# Sequence changes in a nanobody against a Mut7-C RNAse domain-containing protein

The starting design was a nanobody modelled against a Mut7-C RNAse domain-containing protein from Methanocella. All structures and outcomes described here were computed, and none was measured in an experiment.

Target sequence, possibly one domain of the protein: MDASAYHFLVDRMLGRLIAWLRIFGYDTKSALDMEPTPDEDTRLIDIAKAEGRILISRDRALIERAKKAGVQTVLVSSDDVREQLEKLMESYRLDIDPNMTRCTVCNATLREATEEDIEKLKNSEEVPEHLLNDKRTLWVCEKCGKAYWQGSHWRNILKTAEQVRNSQKPAK

Starting nanobody: QLQLVESGGGLVQAGGSLRLSCTASGSTSYMGWFRQGPGKEREFVAYIYISKGSTYYADSVKGRFTISRDNAKNTLYLQMNSLKSEDTAVYYCAADSNEEFFFFVWGKGTRVTVSS

A model of the two together, with the target as the first chain:
């Protein structure tokens, strides 16, 4: 399933879920992307409706209102992000496949690093030095410039994704 | 869980200065500032990489804003000089932990209003 098939809008209290959906390549807006207003719930419902986003929240009252307004919703009750992902997978055929297409910070598209990006990153201890010799091993956010690579953090992400996928299989 | 608390927002005249602070409750690898102006999407302002103090700025603030960090206090600063009306926004602190590079935590934001 193509990650572009689903667009999400997530309540501000679900920060880890937001990052995971972006790691899987899904366009995921956060309530933090919006200017604070006295009636945030109404604004969330309006945005979800206008942009065709699935609204994810822990707030039962918000989910009830959104359903009545015709918005697709998921109510998550757990604080555990794995259980949250499992809840989403009950309703939607998510592709649990970490990839380098979407920035976890700002939701913008990642691109492969250019030689100019590499030159800027050489002055930073952020990126392992051996990766700086091959721009195909680095990605940067088109909007905020944050660099990404497939190191130890990425291996941990892959392990967690596999565990999430395997939780859908019966014990042998 | 990492928590971020911003402070230092307020009302300031154009051409003036303001310093924002953000205190982190734990270890971070990267910290930065984002802002959201009226009717606009949230946009990147500046990052600092903790290990060497390397910095990166949005073009719109280069030369006017300086990001810095006090490692002893676990506190990030944004010195904003030569303020313009277009700098009016809610400013958000963001950080990742040393263990979760792809995951960011956001503060609640602090409002900056620049009057003409």
């Amino acid at each position: 399933m193509d990650a572009s098939a689903y667009h999400f809008l997530v309540d501000r209290m679900l920060g880890r879920l937001i990052a995971w959906l972006r790691i899987f390549g899904y366009d995921t807006k956060s309530a933090l992307d919006m200017e604070p207003t006295p009636d945030e719930d109404t604004r969330l419902i309006d945005i979800a409706k206008a942009e065709g986003r699935i609204l994810i929240s822990r707030d039962r009252a918000l989910i009830e209102r959104a359903k009545k307004a015709g918005v697709q919703t998921v109510l998550v009750s757990s604080d555990d992000v794995r259980e949250q992902l499992e809840k989403l997978m009950e309703s939607y055929r998510l592709d649990i496949d970490p990839n380098m297409t979407r920035c976890t910070v700002c939701n913008a598209t990642l691109r492969e690093a250019t030689e100019e990006d590499i030159e800027k990153l050489k002055n930073s201890e952020e990126v392992p030095e051996h990766l700086l010799n091959d721009k195909r091993t680095l990605w940067v956010c088109e909007k905020c410039g944050k660099a990404y690579w497939q190191g130890s953090h990425w291996r941990n992400i892959l392990k967690t994704a596999e565990q999430v996928r395997n939780s859908q299989k019966p014990a042998k | 869980q990492l928590q971020l608390v911003e402070s230092g927002g307020g009302l300031v005249q154009a051409g003036g200065s303001l310093r924002l602070s953000c205190t982190a409750s734990g270890s971070t690898s990267y910290m930065g500032w984002f802002r959201q102006g009226p009717g606009k999407e949230r946009e990147f302002v500046a990052y600092i990489y903790i290990s060497k103090g390397s910095t990166y700025y949005a073009d719109s603030v280069k030369g006017r804003f300086t990001i810095s960090r006090d490692n002893a206090k676990n506190t990030l600063y944004l010195q904003m000089n030569s303020l313009k009306s277009e700098d009016t926004a809610v400013y958000y602190c963001a950080a990742d932990s040393n263990e979760e590079f792809f995951f960011f935590v956001w503060g609640k934001g602090t409002r900056v209003t620049v009057s003409s």

With each chain numbered sequentially, the binder's Phe101, Phe102 and Phe103 lay against a surface that included target Trp20, Ile23, Tyr148, His153 and Trp154. Binder Glu100 formed a salt bridge with target Arg16. The binder's Phe34, Phe44, Tyr47, Phe104 and Trp106 gathered around target Val105, Cys144 and Lys146, while its Gln36 and Arg42 hydrogen-bonded to the target backbone from Leu32 to Glu35.

Each mutant was compared with the parent sequence, meaning the best design up to that point.

## Glu100Asp, Phe101Tyr and Phe102Leu

Together, Glu100Asp, Phe101Tyr and Phe102Leu were predicted to be deleterious, and the parent sequence was kept. They shortened the acid paired with target Arg16, added a hydroxyl to the ring beside target His153 and removed a ring from the pocket around target Trp154. The mutant could not be placed reliably, and no single change could be blamed.

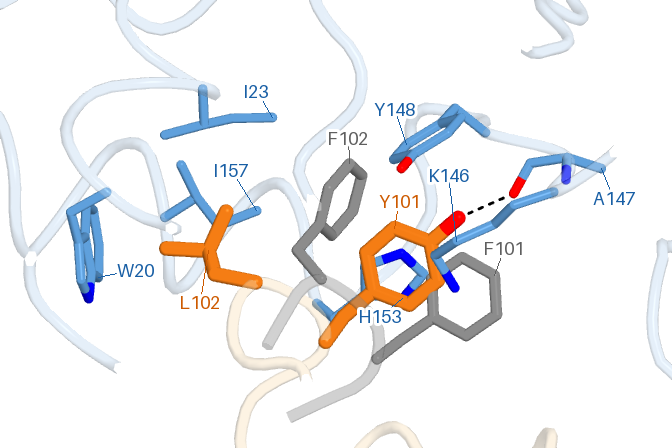
Phe102Leu and Phe101Tyr are shown near target Ile23, Tyr148 and His153, with old side chains gray, new ones orange and target residues blue. The close-ups each come from a single predicted structure, whose polar contacts are dashed; some don't hold up in repeat predictions, and the text doesn't count them.

## Ile50Val

Ile50Val was predicted to be beneficial and was carried forward. Isoleucine had made no consistent target contact, and the smaller valine only grazed target Glu126. A salt bridge appeared elsewhere, between binder Arg111 and target Glu35, but the local contacts did not explain the gain.

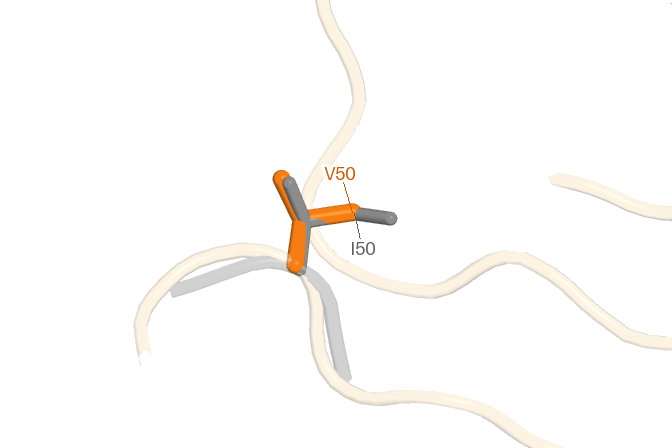
Ile50Val is shown with no target residue near enough to draw.

## Phe101Pro

The predicted effect of Phe101Pro was positive, so it joined the parent sequence. Phenylalanine had rested against target Lys146, Trp149 and His153. Proline kept only the His153 packing, and both a backbone hydrogen bond to that residue and the binder's Arg111 salt bridge disappeared. Because proline restricts the backbone, it may have compensated by favoring a suitable loop shape.

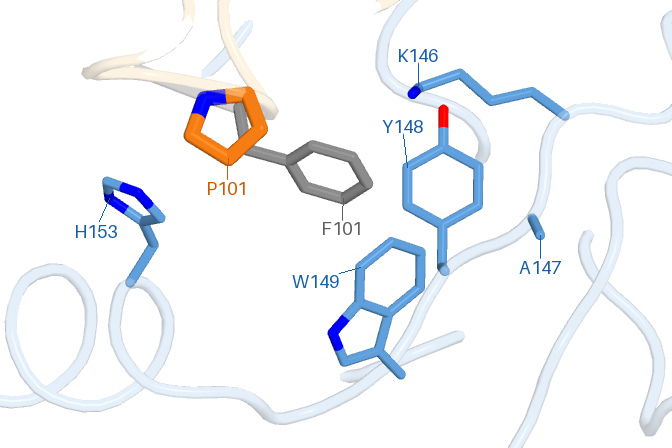
Phe101Pro is shown beside target Lys146, Trp149 and His153.

## Ser29Phe, Lys52Gly and Phe102Leu

The mutant combining Ser29Phe, Lys52Gly and Phe102Leu was predicted to bind better and became the parent sequence. Binder Phe29, like serine, only brushed target Glu126, and Gly52 gave up lysine's salt bridge with target Glu125. Binder Leu102 kept the backbone hydrogen bond to target Thr104 and lay against target Tyr148, His153 and Trp154. Binder Tyr49 also reached target Leu121. The benefit could not be assigned to any one change.

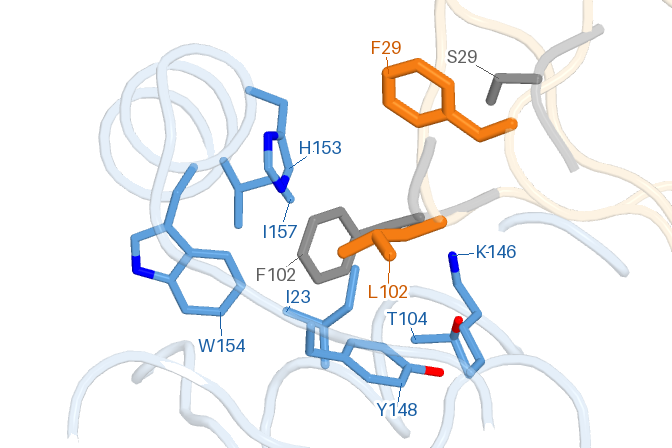
Phe102Leu and Ser29Phe are shown with target residues including Thr104, Tyr148 and Trp154.

## Phe29Ser

Phe29Ser, a reversion, was predicted to be damaging, so phenylalanine stayed. This isolated a contribution from the ring, although the contacts gave no reason for it: either residue merely skimmed target Glu126.

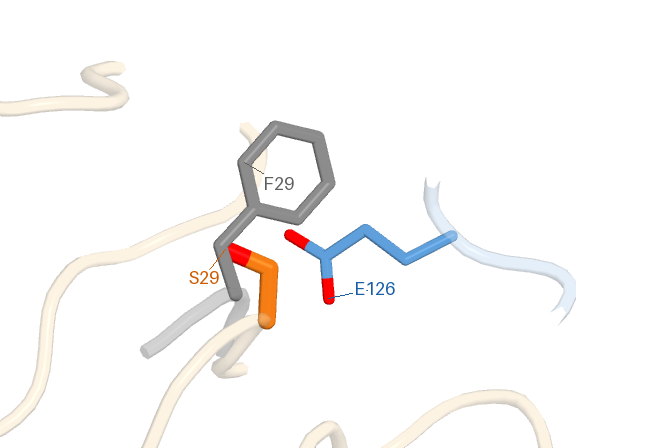
Phe29Ser is shown near target Glu126.

## Phe104Thr

Phe104Thr was predicted to be strongly deleterious and was dropped. The ring had covered target Thr104, Val105 and Lys146, whereas the mutant had no dependable placement. Threonine, small and polar, probably could not fill the same space.

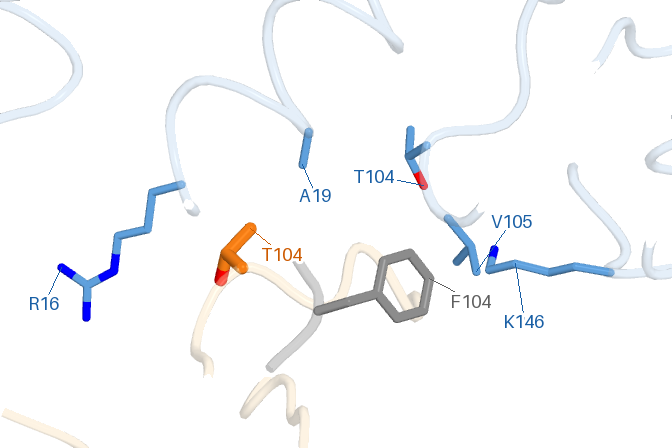
Phe104Thr is shown beside target Thr104, Val105 and Lys146.

## Tyr56His, Asp96Trp and Leu102Trp

The predicted effect of Tyr56His, Asp96Trp and Leu102Trp was strongly negative, and none was retained. Binder His56 lost tyrosine's hydrogen bond to the backbone of target Glu142, and Trp96 replaced a salt bridge to target Lys146 with simple packing. Binder Trp102 reached target Ile23, Met100 and Ile157, but the nanobody shifted and lost hydrogen bonds to target Asp33 and Glu35. Broader contact in one pocket apparently did not offset the other disturbances.

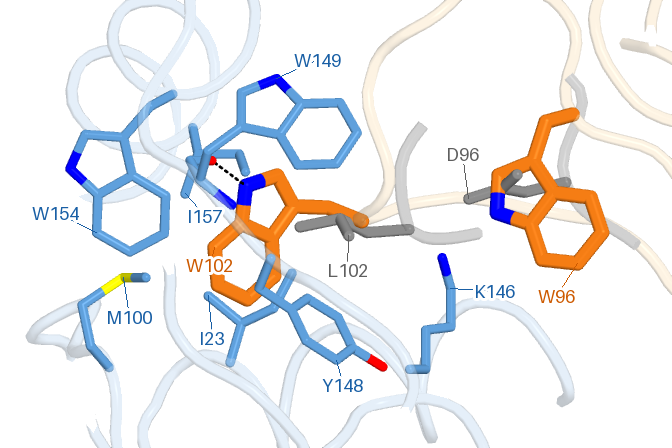
Leu102Trp and Asp96Trp are shown among target Ile23, Met100, Lys146 and Trp154.

## Tyr30Arg

The Tyr30Arg mutant was predicted to bind far worse and was set aside. Tyrosine had leaned on target Cys144 and Lys146, and no convincing complex emerged with arginine. Losing the phenol side chain while bringing positive charge near that lysine was a plausible cause.

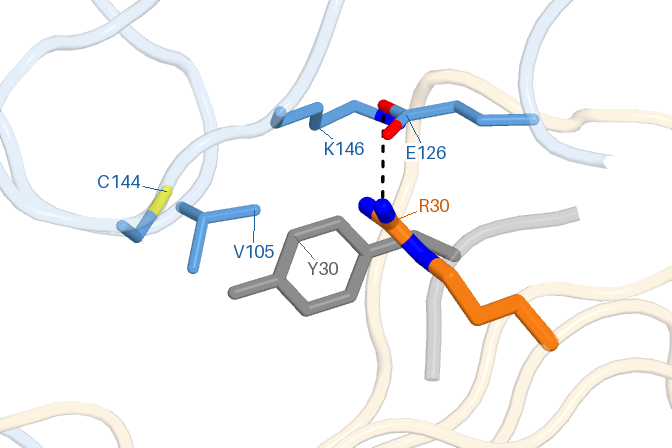
Tyr30Arg is shown near target Glu126, Cys144 and Lys146.

## Phe103Met

Phe103Met was predicted to be deleterious, leaving the parent sequence unchanged. Methionine still met target Arg16 and Ala19 but lost the ring's contacts with target Trp20 and Ile23. Binder Gln36 also lost a hydrogen bond to the backbone of target Met34. A broad ring seemed to cover the helix around target Trp20 better than a flexible chain.

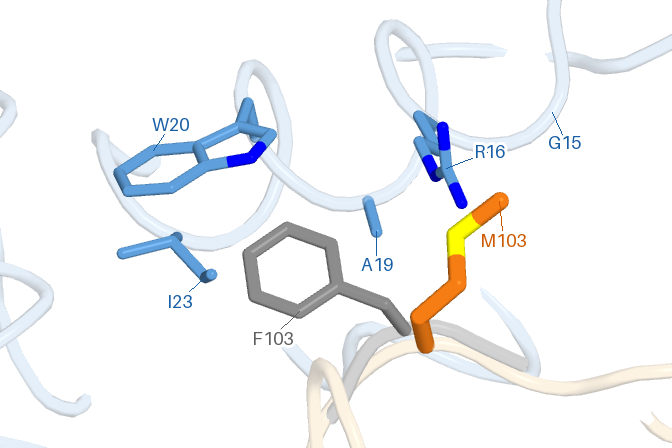
Phe103Met is shown against target Arg16, Ala19, Trp20 and Ile23.

## Tyr30Glu

Tyr30Glu was predicted to be highly damaging and was rejected. An acid might in principle have paired with target Lys146, but the mutant could not be positioned with confidence. Opposite charge was apparently no substitute for tyrosine's fit against target Cys144 and Lys146.

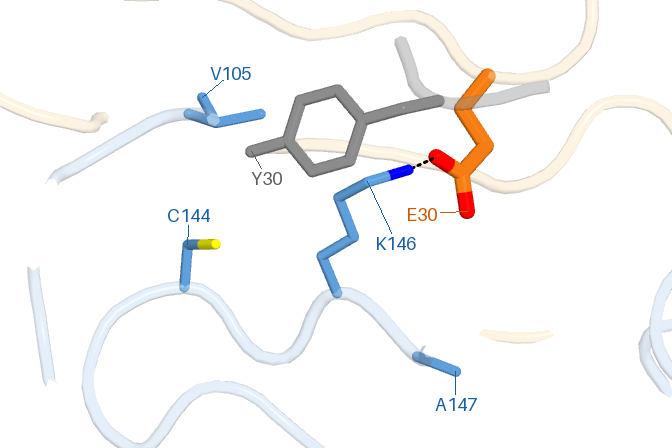
Tyr30Glu is shown near target Val105, Cys144 and Lys146.

## Tyr47Asp

Tyr47Asp had a strongly negative predicted effect and was not kept. Tyrosine had lain over target Gly145, and the mutant's placement was uncertain. Glycine leaves the backbone accessible to a flat ring, a role that a short, charged aspartate probably filled poorly.

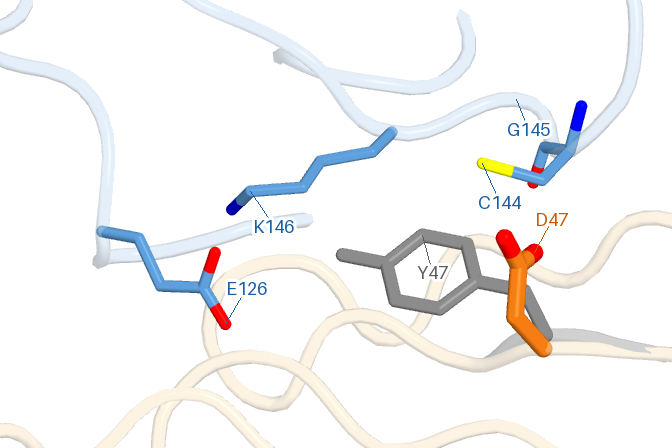
Tyr47Asp is shown with the mutant overlaid on the parent sequence's pose, near target Cys144, Gly145 and Lys146.

## Glu100Leu

With Glu100Leu, the nanobody was predicted to bind much worse, so glutamate remained. Leucine touched target Ile157 but gave up the salt bridge with target Arg16, and binder Leu102 lost contact with target His153. The charge pair appeared to be worth more than the new hydrophobic contact.

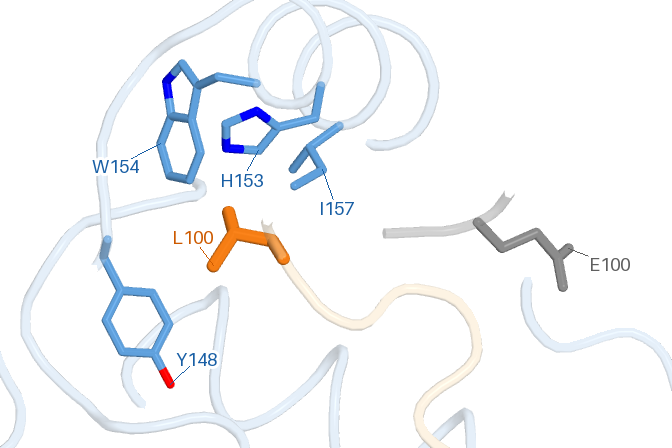
Glu100Leu is shown with the old binder overlaid on the new pose, near target His153, Trp154 and Ile157.

## Tyr30Asp, Asp96Asn and Phe104Tyr

Tyr30Asp, Asp96Asn and Phe104Tyr were jointly predicted to be very damaging and were discarded. Neutral Asn96 lost the binder's existing salt bridge to target Lys146. Binder Asp30 formed a replacement but sat close to the like charge of target Glu126. Binder Tyr104 added a hydrogen bond to target Lys146, while binder Tyr47 left target Gly145. The new polar contacts may not have repaid the repulsion and lost packing, though the changes were not separated.

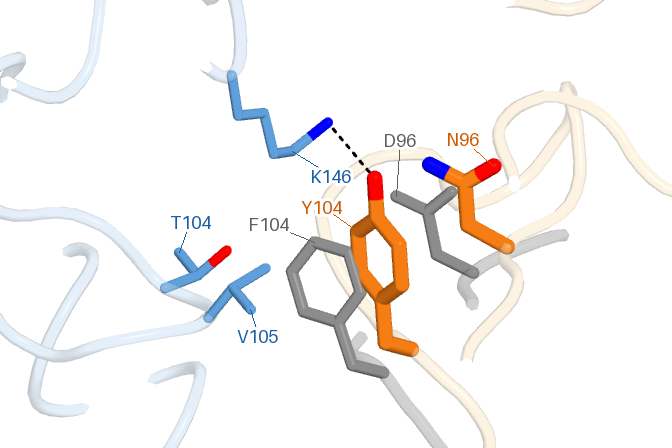
Phe104Tyr and Asp96Asn are shown with target Thr104, Val105 and Lys146.

## Tyr30Phe

Tyr30Phe was predicted to be strongly deleterious, and tyrosine was retained. Without its hydroxyl, the ring still met target Lys146 but no longer target Cys144. Binder Tyr56 lost its packing on target Cys144 and Gly145, and binder Arg42 approached the like-charged target Arg12. Although binder Gln36 gained a hydrogen bond, the result suggested that position 30 needed the hydroxyl to seat the binder well.

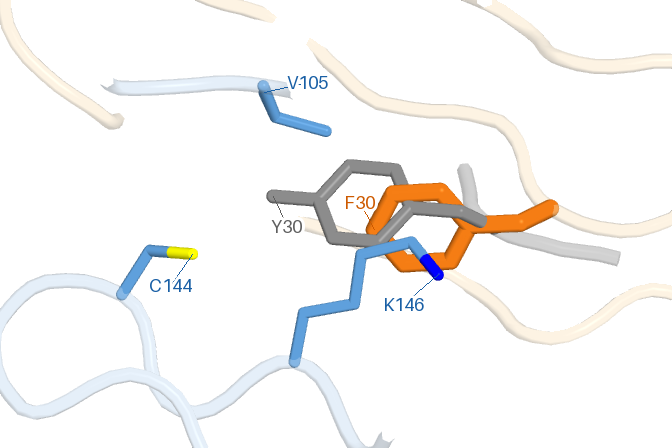
Tyr30Phe is shown beside target Val105, Cys144 and Lys146.

## Asp96Arg

The predicted effect of Asp96Arg was sharply negative, so the parent sequence stood. Aspartate had paired with target Lys146, and the mutant yielded no reliable arrangement. Reversing the charge probably turned attraction into repulsion while adding bulk.

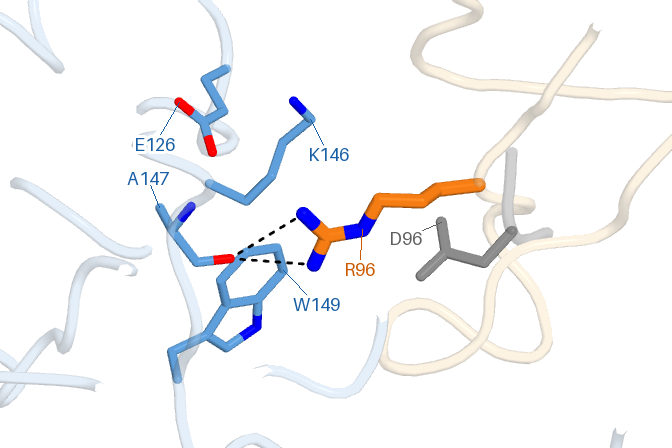
Asp96Arg is shown near target Glu126, Lys146 and Trp149.

## Gly52Ala

Gly52Ala was predicted to be advantageous and was adopted. Glycine had scarcely reached target Asn123, whereas alanine rested on target Ser124. Binder Phe29 gained packing against target Leu121 and Val127, and binder Tyr30 hydrogen-bonded to the backbone of target Cys144, although binder Tyr56 lost packing on target Cys144 and Gly145. The added methyl may have helped settle the neighboring loops.

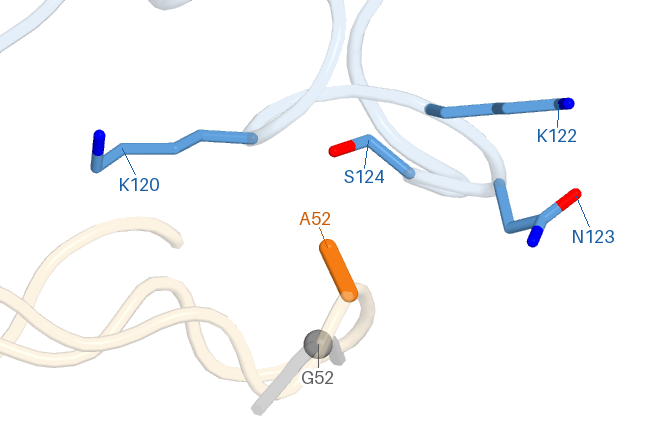
Gly52Ala is shown beside target Lys120, Lys122, Asn123 and Ser124.

## The design with Ser29Phe, Ile50Val, Lys52Ala, Phe101Pro and Phe102Leu

The best design overall carried these changes and was predicted to bind far better than the start, with a confidently modelled interface.

Final nanobody: QLQLVESGGGLVQAGGSLRLSCTASGSTFYMGWFRQGPGKEREFVAYIYVSAGSTYYADSVKGRFTISRDNAKNTLYLQMNSLKSEDTAVYYCAADSNEEPLFFVWGKGTRVTVSS

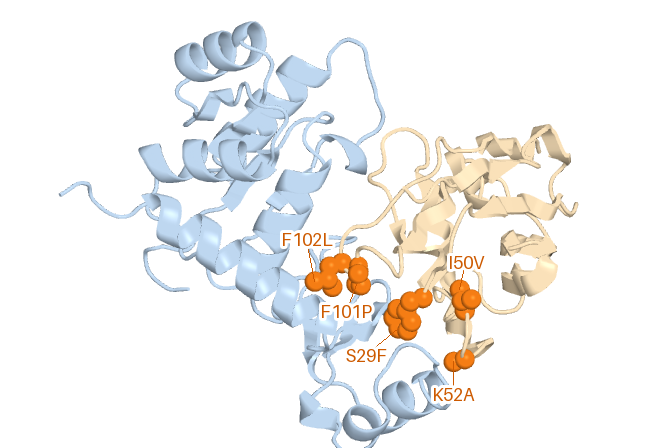
The whole final complex is shown with the target pale blue, the binder pale orange and side chains that differ from the start as orange spheres.

## What this target wants from a binder

The predictions favored hydrophobic cover over target Trp20, Ile23, Tyr148 and Trp154, supplied by binder Phe103 and Leu102 with Pro101 alongside, although leucine was never assessed alone. Around target Val105 and Cys144 to Lys146, they favored the binder's aromatic Phe104, Tyr47 and Tyr30, including the Tyr30 hydroxyl. Acids at binder positions 96 and 100 matched target Lys146 and Arg16.

Near target Leu121 to Val127, the preferred binder residues were phenylalanine at 29, valine at 50 and alanine at 52. Binder Gln36, Arg42 and Tyr49 hydrogen-bonded to the target backbone but were never varied.

The predictions argued against removing or reversing either acid, replacing the rings at binder positions 47, 103 and 104 with smaller or more flexible groups, and exchanging binder Tyr30 for a charged residue or even phenylalanine.